A lone arginine stands out in an otherwise acidic and hydrophobic site on the DUF6011 domain-containing protein from Streptomyces. The binder is an antibody Fv, with each chain numbered sequentially as shown. All structures and binding outcomes here are computational predictions, not measurements.

Target: MSTVPFGRYTDAQFGVPRAMVDLVENGYYAVREAEHSDWVFLRVSRPDSGQHKDHIKIQSQHGERLKLVCLVLPPESSVGYSVINGQVKDLIITLVVNPKMAAVQYGREVGQCCRCGKPLTDNRSRHYGIGPECEKYWPDIIELVDEDEELAKLREDDEEEHEPYF

Starting design: VH: EVKLEESGGGLVQAGGSMKLSCVASGFKSKSRAMNWVRQSPEKGLEWVAEIKSKKKNYATHYAESVKGRFSISRDDSRSTVYLQMNNLRAEDTGIYYCTRQDLIDNRLRYYWGQGTSVTVSS VL: DIVLTQSPASLAVSPGQRATISCRPSESDPVLAFLSLNWFQQKPGQPPKLLIYAAVLRASGVPARFTGSGSGTDFSLNIHPMEEDDIAMYFCQQKHKSSITFGGGTKLEIK

Backbone model:
Amino acid sequence: MSTVPFGRYTDAQFGVPRAMVDLVENGYYAVREAEHSDWVFLRVSRPDSGQHKDHIKIQSQHGERLKLVCLVLPPESSVGYSVINGQVKDLIITLVVNPKMAAVQYGREVGQCCRCGKPLTDNRSRHYGIGPECEKYWPDIIELVDEDEELAKLREDDEEEHEPYF
Amino acid sequence: EVKLEESGGGLVQAGGSMKLSCVASGFKSKSRAMNWVRQSPEKGLEWVAEIKSKKKNYATHYAESVKGRFSISRDDSRSTVYLQMNNLRAEDTGIYYCTRQDLIDNRLRYYWGQGTSVTVSS
Amino acid sequence: DIVLTQSPASLAVSPGQRATISCRPSESDPVLAFLSLNWFQQKPGQPPKLLIYAAVLRASGVPARFTGSGSGTDFSLNIHPMEEDDIAMYFCQQKHKSSITFGGGTKLEIK
Repeated sequence: MSTVPFGRYTDAQFGVPRAMVDLVENGYYAVREAEHSDWVFLRVSRPDSGQHKDHIKIQSQHGERLKLVCLVLPPESSVGYSVINGQVKDLIITLVVNPKMAAVQYGREVGQCCRCGKPLTDNRSRHYGIGPECEKYWPDIIELVDEDEELAKLREDDEEEHEPYF
Repeated sequence: EVKLEESGGGLVQAGGSMKLSCVASGFKSKSRAMNWVRQSPEKGLEWVAEIKSKKKNYATHYAESVKGRFSISRDDSRSTVYLQMNNLRAEDTGIYYCTRQDLIDNRLRYYWGQGTSVTVSS
Repeated sequence: DIVLTQSPASLAVSPGQRATISCRPSESDPVLAFLSLNWFQQKPGQPPKLLIYAAVLRASGVPARFTGSGSGTDFSLNIHPMEEDDIAMYFCQQKHKSSITFGGGTKLEIK
């Protein structure tokens, strides 16, 4: 697991361009460093007021509590990142490589909408990890789950192999 | 166990033709792009061609150095990718690898065959 | 299109020391460059093997002594501590638009 000390970093020092994080939409994400590691749940948000206006906040979720782990500063700042918990650098990298799969994983693992965080109360929403109102904004979530679910079903039927939803 | 196995290489005269095959076995999905990459001492590693999956309508792409001379194709029922090479030149000499990339659990798996040797003589 | 300038062409490093290999793409797309920048190791008589992808992520089974870093037009592979098993050719690779490009390679030897 790669870590950085607490502190302020340029994009180059942190090792991840801010433009990559900016492509990650507000929402909830499940990431992990290795196939058998425990999930870490992250919330990405962009406050429109207050001390963190125009920043991207990255928080770790622990039940109902959120802990700030990283702030991504606006593009005009020479400082790119304010790191509060350096243990999540590799998790941020994992997030930016495939954010929509991380969102699907969150919704399925936690049972809460990966976009808005509200509980998922029907079988369809729990299957896709996203609520019906939020689904309209993230239509690629449906295709992502259907394609993965279809491959798992085909492999299971053809080879009598049982795979969980990964 | 997953495996890519190239065949069809050998000695050929300049201006001649040759067809390479790559058989893919053990993979859980046939829905991935396939590529040919060649290697020579003078030019190192050089991408040659790509063919997309059925979902991408088998779209093909070629390196500029082989456009119009090489043709990539695939037969998913046989799990085989082909490279038809026409009007061969000395600079086409090298080891030809078949490659495939899978993204599983947000982790890249990058597969290479053992390669098949192509020698173009004058 | 994109040229990947890899340096040095040859490097000899004592066991236990640090080896650093540079890869410089001729153009930069901060997102696509980072996501598509890979490092490969090739031992004699073998095909290349993936070491690092997305500039910084280790492939399965790759020891922690291999680290990737960089962004934009300046990427590096670092090997520390250097071991005899690391004697090989090393290549960077990047996909740009519909083309795949490799660096010229770096021969790494024991000093």

The starting design, which the prediction cannot place reliably on the target, is the initial running best.

Heavy-chain p.Ser29Gly, in CDR-H1, decreases predicted affinity. Glycine removes a hydroxyl and can loosen a loop, but neither version docks convincingly, so contacts offer no explanation.

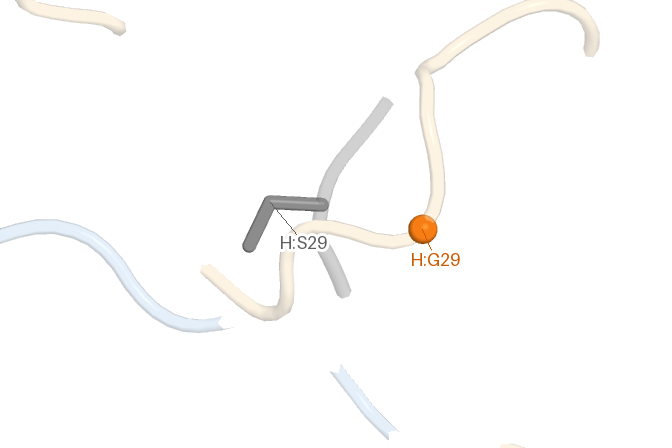
Heavy-chain p.Ser29Gly, with the old binder laid onto the new pose, has no target residue near enough to draw; close-ups show old side chains in gray, new ones in orange and target residues in blue. In every panel, a dashed line is a polar contact in that particular model; some don't hold up in repeat predictions, and the text doesn't count them.

Heavy-chain p.Arg107His, in CDR-H3, greatly increases predicted affinity. A defined binding mode emerges, with His107 hydrogen-bonding to the backbone of target Arg32 and Glu33. The compact, mostly neutral imidazole may approach this loop more easily than a long cation can beside the target's own arginine. This mutant becomes the running best.

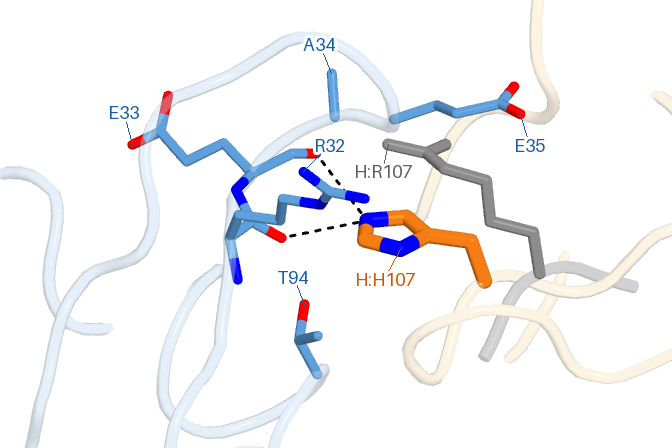
Heavy-chain p.Arg107His is shown with target Arg32, Glu33, Ala34, Glu35 and Thr94.

With heavy-chain p.Ser29Arg, the design comes out far ahead in the prediction. Serine rested against target Leu151, whereas arginine lies along target Asp148 and Glu150 and forms a salt bridge with Asp148. Its neighbours engage too: heavy-chain Lys28 meets Glu150, and Lys30 and Ser31 make backbone hydrogen bonds to target Glu149. A positive charge appears to anchor CDR-H1 on this acidic stretch, outweighing the loss of the heavy-chain Arg32 salt bridge to target Glu147 and the heavy-chain Leu103 contact with target Asn98. The mutation is kept.

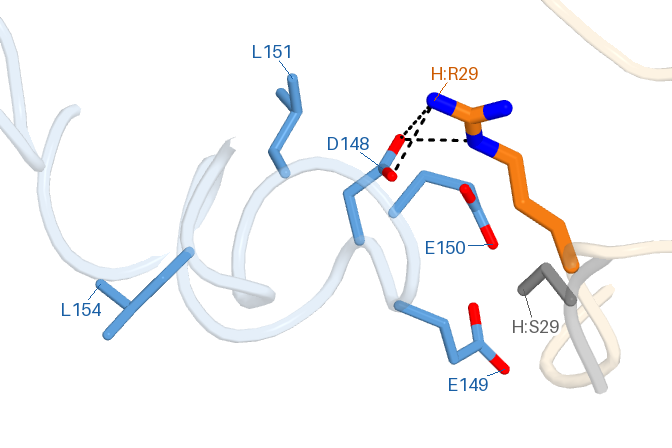
Heavy-chain p.Ser29Arg is shown with target Asp148, Glu149, Glu150 and Leu151.

Heavy-chain p.Lys55Ala, in CDR-H2, is expected to hurt binding. Both side chains touch target Glu147, but heavy-chain Lys28 and Arg29 lose packing against target Glu150 and Asp148, respectively. The cost may lie in this disturbance of CDR-H1, and the running best stands.

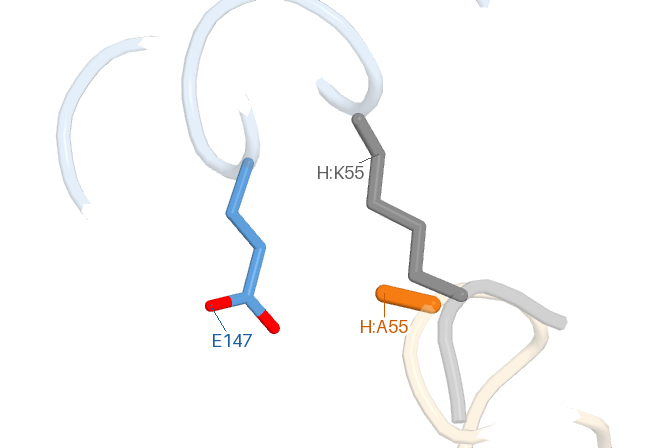
Heavy-chain p.Lys55Ala is shown with target Glu147, the old binder laid onto the new pose.

Light-chain p.Leu57Met, in CDR-L2, leaves predicted affinity essentially unchanged. Methionine covers target Ile93 as leucine does, in keeping with their similar size and hydrophobicity. Heavy-chain Asp105 gains packing against target Arg32 without evident benefit, and leucine stays.

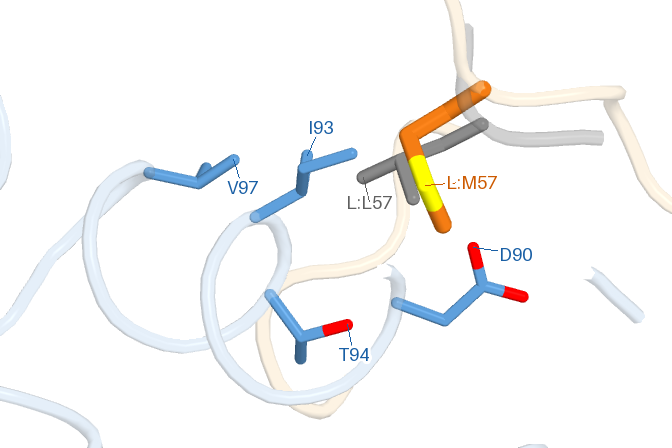
Light-chain p.Leu57Met is shown with target Asp90, Ile93, Thr94 and Val97.

The heavy-chain mutant p.Arg29Leu/p.Asp105Ser falls far behind in the prediction. Leucine cannot replace the salt bridge to target Asp148 and makes no lasting contact, while heavy-chain residues 28, 30 and 31 release target Glu149 and Glu150. In CDR-H3, Asp105 formed a salt bridge with target Arg32, leaned on Trp39 and hydrogen-bonded to Gln105; serine only grazes Arg32 and Trp39. Either mutation could contribute, and neither is kept.

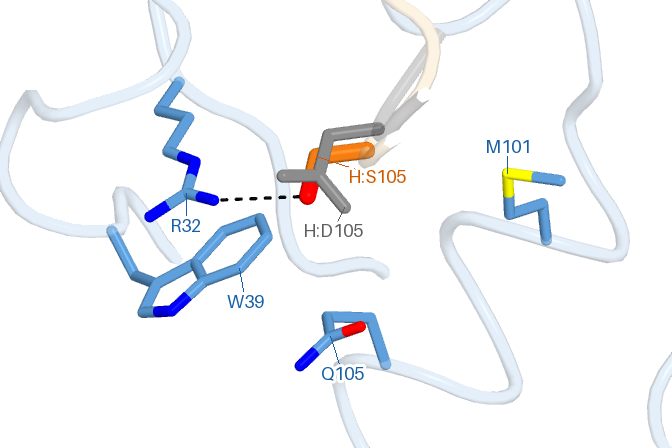
Heavy-chain p.Asp105Ser is shown with target Arg32, Trp39, Met101 and Gln105.

Predicted affinity decreases with light-chain p.Phe34Tyr/p.Leu57Gln. In CDR-L1, tyrosine preserves phenylalanine's contacts with target Pro17 and Met20 and adds a hydrogen bond to the target Gly15 backbone. Glutamine still meets target Ile93. Polar groups on this hydrophobic surface may cost more in desolvation than they repay, though the two effects cannot be separated. The pair is dropped.

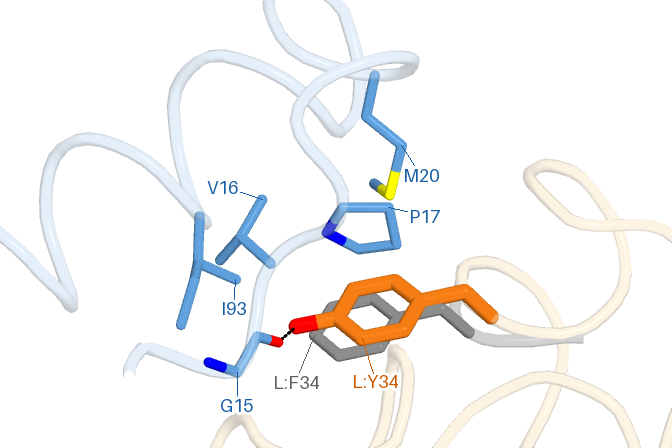
Light-chain p.Phe34Tyr is shown with target Gly15, Val16, Pro17 and Met20.

Heavy-chain p.Arg29Gly/p.Ser31Leu is expected to hurt binding badly. Arg29 held target Asp148 and Glu150, and Ser31 made a backbone hydrogen bond to Glu149; their replacements merely brush target Leu151. The binder shifts, and heavy-chain Lys28, Lys30 and Arg32 also lose contacts with the acidic stretch. This fits an anchoring role for Arg29, although the leucine may share responsibility. Both are discarded.

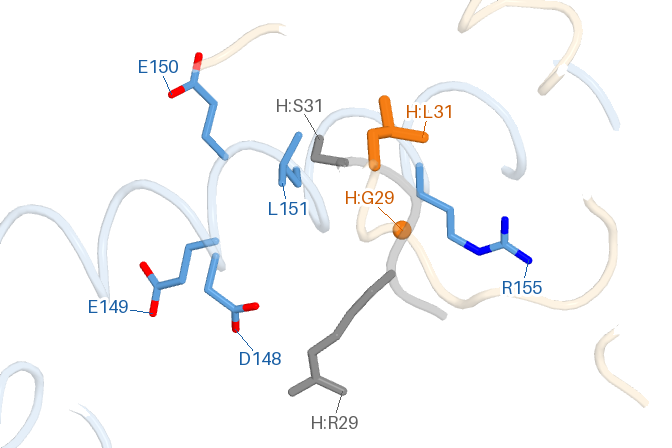
Heavy-chain p.Arg29Gly/p.Ser31Leu is shown with target Asp148, Glu149, Glu150 and Leu151.

Light-chain p.Pro30Ser/p.Leu35Tyr, in CDR-L1, sharply decreases predicted affinity. Pro30 had no persistent target contact, Leu35 sat against target Met20 and Val96, and the mutant can no longer be placed with confidence. Tyrosine may be too bulky there, or the loop may depend on proline's rigidity. The running best is unchanged.

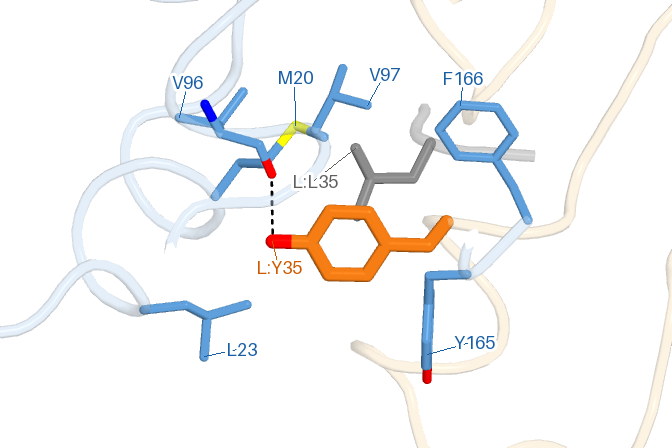
Light-chain p.Leu35Tyr is shown with target Met20, Leu23, Val96 and Val97.

Heavy-chain p.Asp105Asn/p.Arg109Lys, in CDR-H3, comes out far behind in the prediction. Asp105 and Arg109 formed salt bridges with target Arg32 and Glu35, respectively, and the mutant has no dependable binding mode. Asparagine removes a charge, while lysine keeps one but lacks arginine's reach and forked hydrogen-bonding group. Which matters more is unresolved, and neither is adopted.

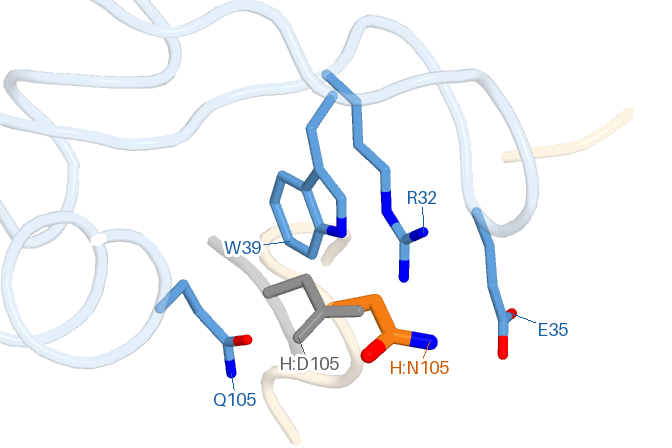
Heavy-chain p.Asp105Asn is shown with target Arg32, Glu35, Trp39 and Gln105, the mutant laid onto the earlier design's pose.

A large decrease in predicted affinity follows heavy-chain p.Arg29Glu. Glutamate replaces the residue that paired with target Asp148 and lay along Glu150, and the docking becomes uncertain. Repulsion from the acidic stretch is the likely cause, so arginine remains.

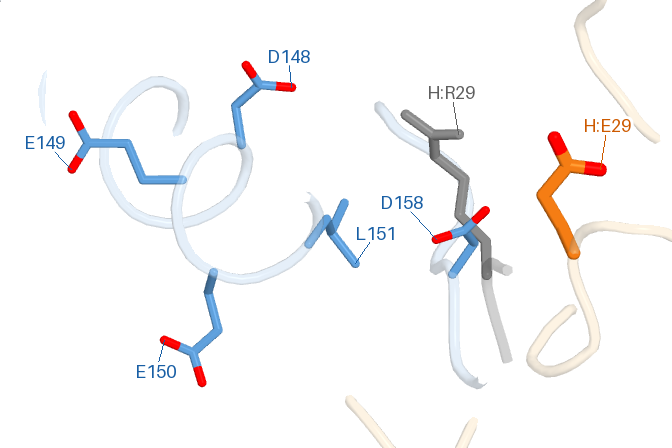
Heavy-chain p.Arg29Glu is shown with target Asp148, Glu149, Glu150 and Leu151.

Heavy-chain p.Gln101Glu/p.Asp105Thr, in CDR-H3, is expected to help binding. Position 101 has no stable target contact before or after. Thr105 gives up the salt bridge to target Arg32 and the hydrogen bond to target Gln105 but stays against Trp39, while heavy-chain His107 trades packing against target Glu33 for Glu35. The salt bridge is therefore dispensable in this context. Threonine's methyl group may suit the tryptophan, but neither mutation can be credited alone. This mutant becomes the running best.

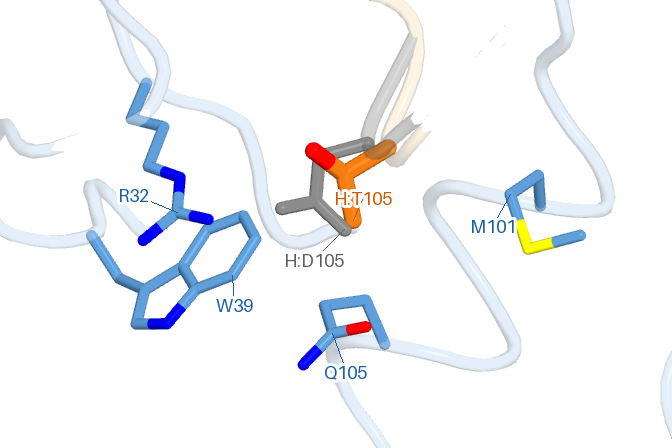
Heavy-chain p.Asp105Thr is shown with target Arg32, Trp39, Met101 and Gln105.

Light-chain p.Val31Ser, in CDR-L1, makes little difference to predicted affinity. Valine touches target Ala19 and Met20, and the smaller serine retains only Met20, suggesting that the Ala19 contact contributes little. Valine is retained.

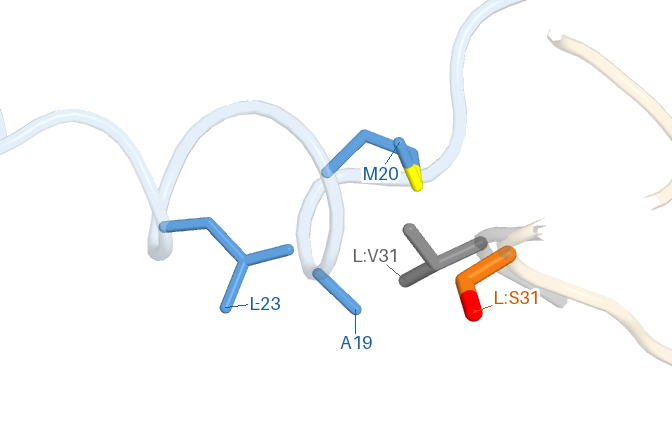
Light-chain p.Val31Ser is shown with target Ala19, Met20 and Leu23.

Predicted affinity increases with heavy-chain p.Ala33Pro/p.Lys55Ala. Position 33, in CDR-H1, has no steady contact as either residue, and Ala55 meets target Glu147 as lysine did. Heavy-chain Arg29 loses packing and Arg32 a salt bridge with target Asp148, and Ser31 loses a hydrogen bond to target Glu149, so contacts do not explain the gain. Since p.Lys55Ala alone was unfavorable earlier, proline may help by stiffening the loop, but the background has also changed. Both mutations are carried forward.

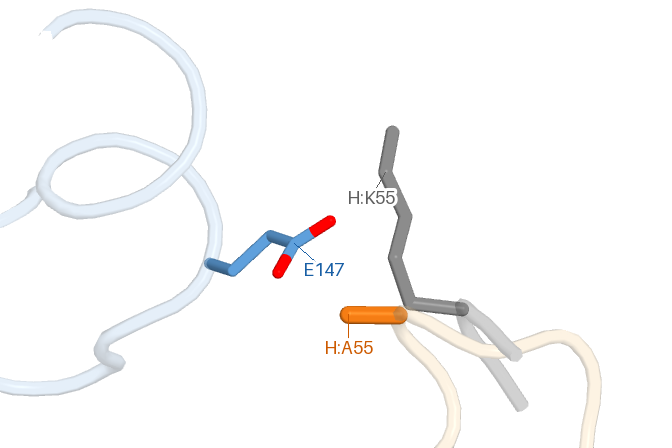
Heavy-chain p.Lys55Ala is shown with target Glu147.

Light-chain p.Tyr53Gly, in the framework, is expected to hurt binding severely. Neither residue contacts the target consistently, yet the interface rearranges. Heavy-chain Arg29 gains a salt bridge to target Glu150, and light-chain Leu35 and Leu57 reach target Val97, while heavy-chain Lys28, Leu103 and Thr105 lose packing against target Glu150, Val97 and Arg32, respectively. The aromatic ring may support the binding loops from behind, and it stays.

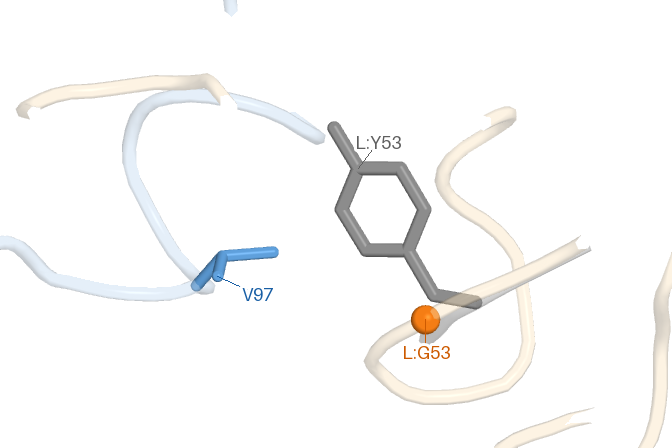
Light-chain p.Tyr53Gly is shown with target Val97.

The overall best design carries heavy-chain p.Ser29Arg/p.Ala33Pro/p.Lys55Ala/p.Gln101Glu/p.Asp105Thr/p.Arg107His with the original light chain. Its interface is confidently modelled, and its predicted affinity is far above that of the start.

Final design: VH: EVKLEESGGGLVQAGGSMKLSCVASGFKRKSRPMNWVRQSPEKGLEWVAEIKSKAKNYATHYAESVKGRFSISRDDSRSTVYLQMNNLRAEDTGIYYCTREDLITNHLRYYWGQGTSVTVSS VL: DIVLTQSPASLAVSPGQRATISCRPSESDPVLAFLSLNWFQQKPGQPPKLLIYAAVLRASGVPARFTGSGSGTDFSLNIHPMEEDDIAMYFCQQKHKSSITFGGGTKLEIK

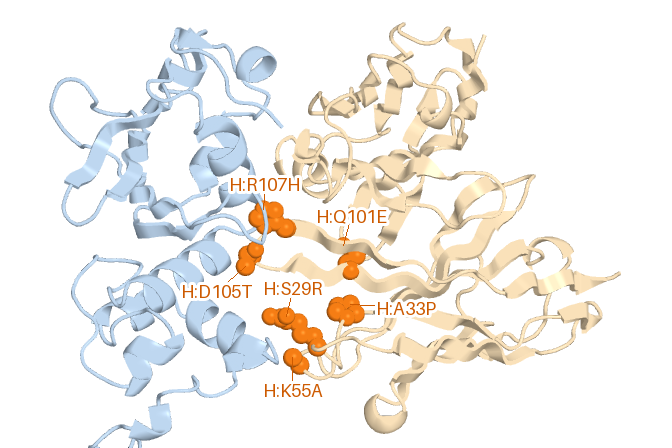
The final complex is shown with the target in pale blue, the binder in pale orange and side chains that differ from the start as orange spheres.

The predictions favor a binder that engages three surfaces. The acidic stretch of target Glu143 to Glu150 calls for positive charge, above all heavy-chain Arg29 against Asp148. Heavy-chain Lys28, backbone hydrogen bonds from residues 30 and 31, and Lys56 salt bridges to target Glu143 and Glu147 support it.

At the target loop spanning Arg32 to Trp39, the predictions favor heavy-chain His107 for backbone hydrogen bonds, Arg109 opposite Glu35, and Thr105, introduced with Glu101, against Arg32 and Trp39. Heavy-chain Asn106 hydrogen-bonds to the nearby backbone of target Thr94 and Asn98.

The hydrophobic face around target Met20, Ile93, Val96 and Val97 is best met by nonpolar side chains: light-chain Phe34, Leu35 and Leu or Met at 57, plus heavy-chain Leu103. Light-chain position 31 tolerates serine. The predictions argue against an acidic residue or loss of arginine at heavy-chain 29, against making light-chain 34 and 57 more polar together, and against stripping out light-chain Tyr53, which matters even without a steady target contact.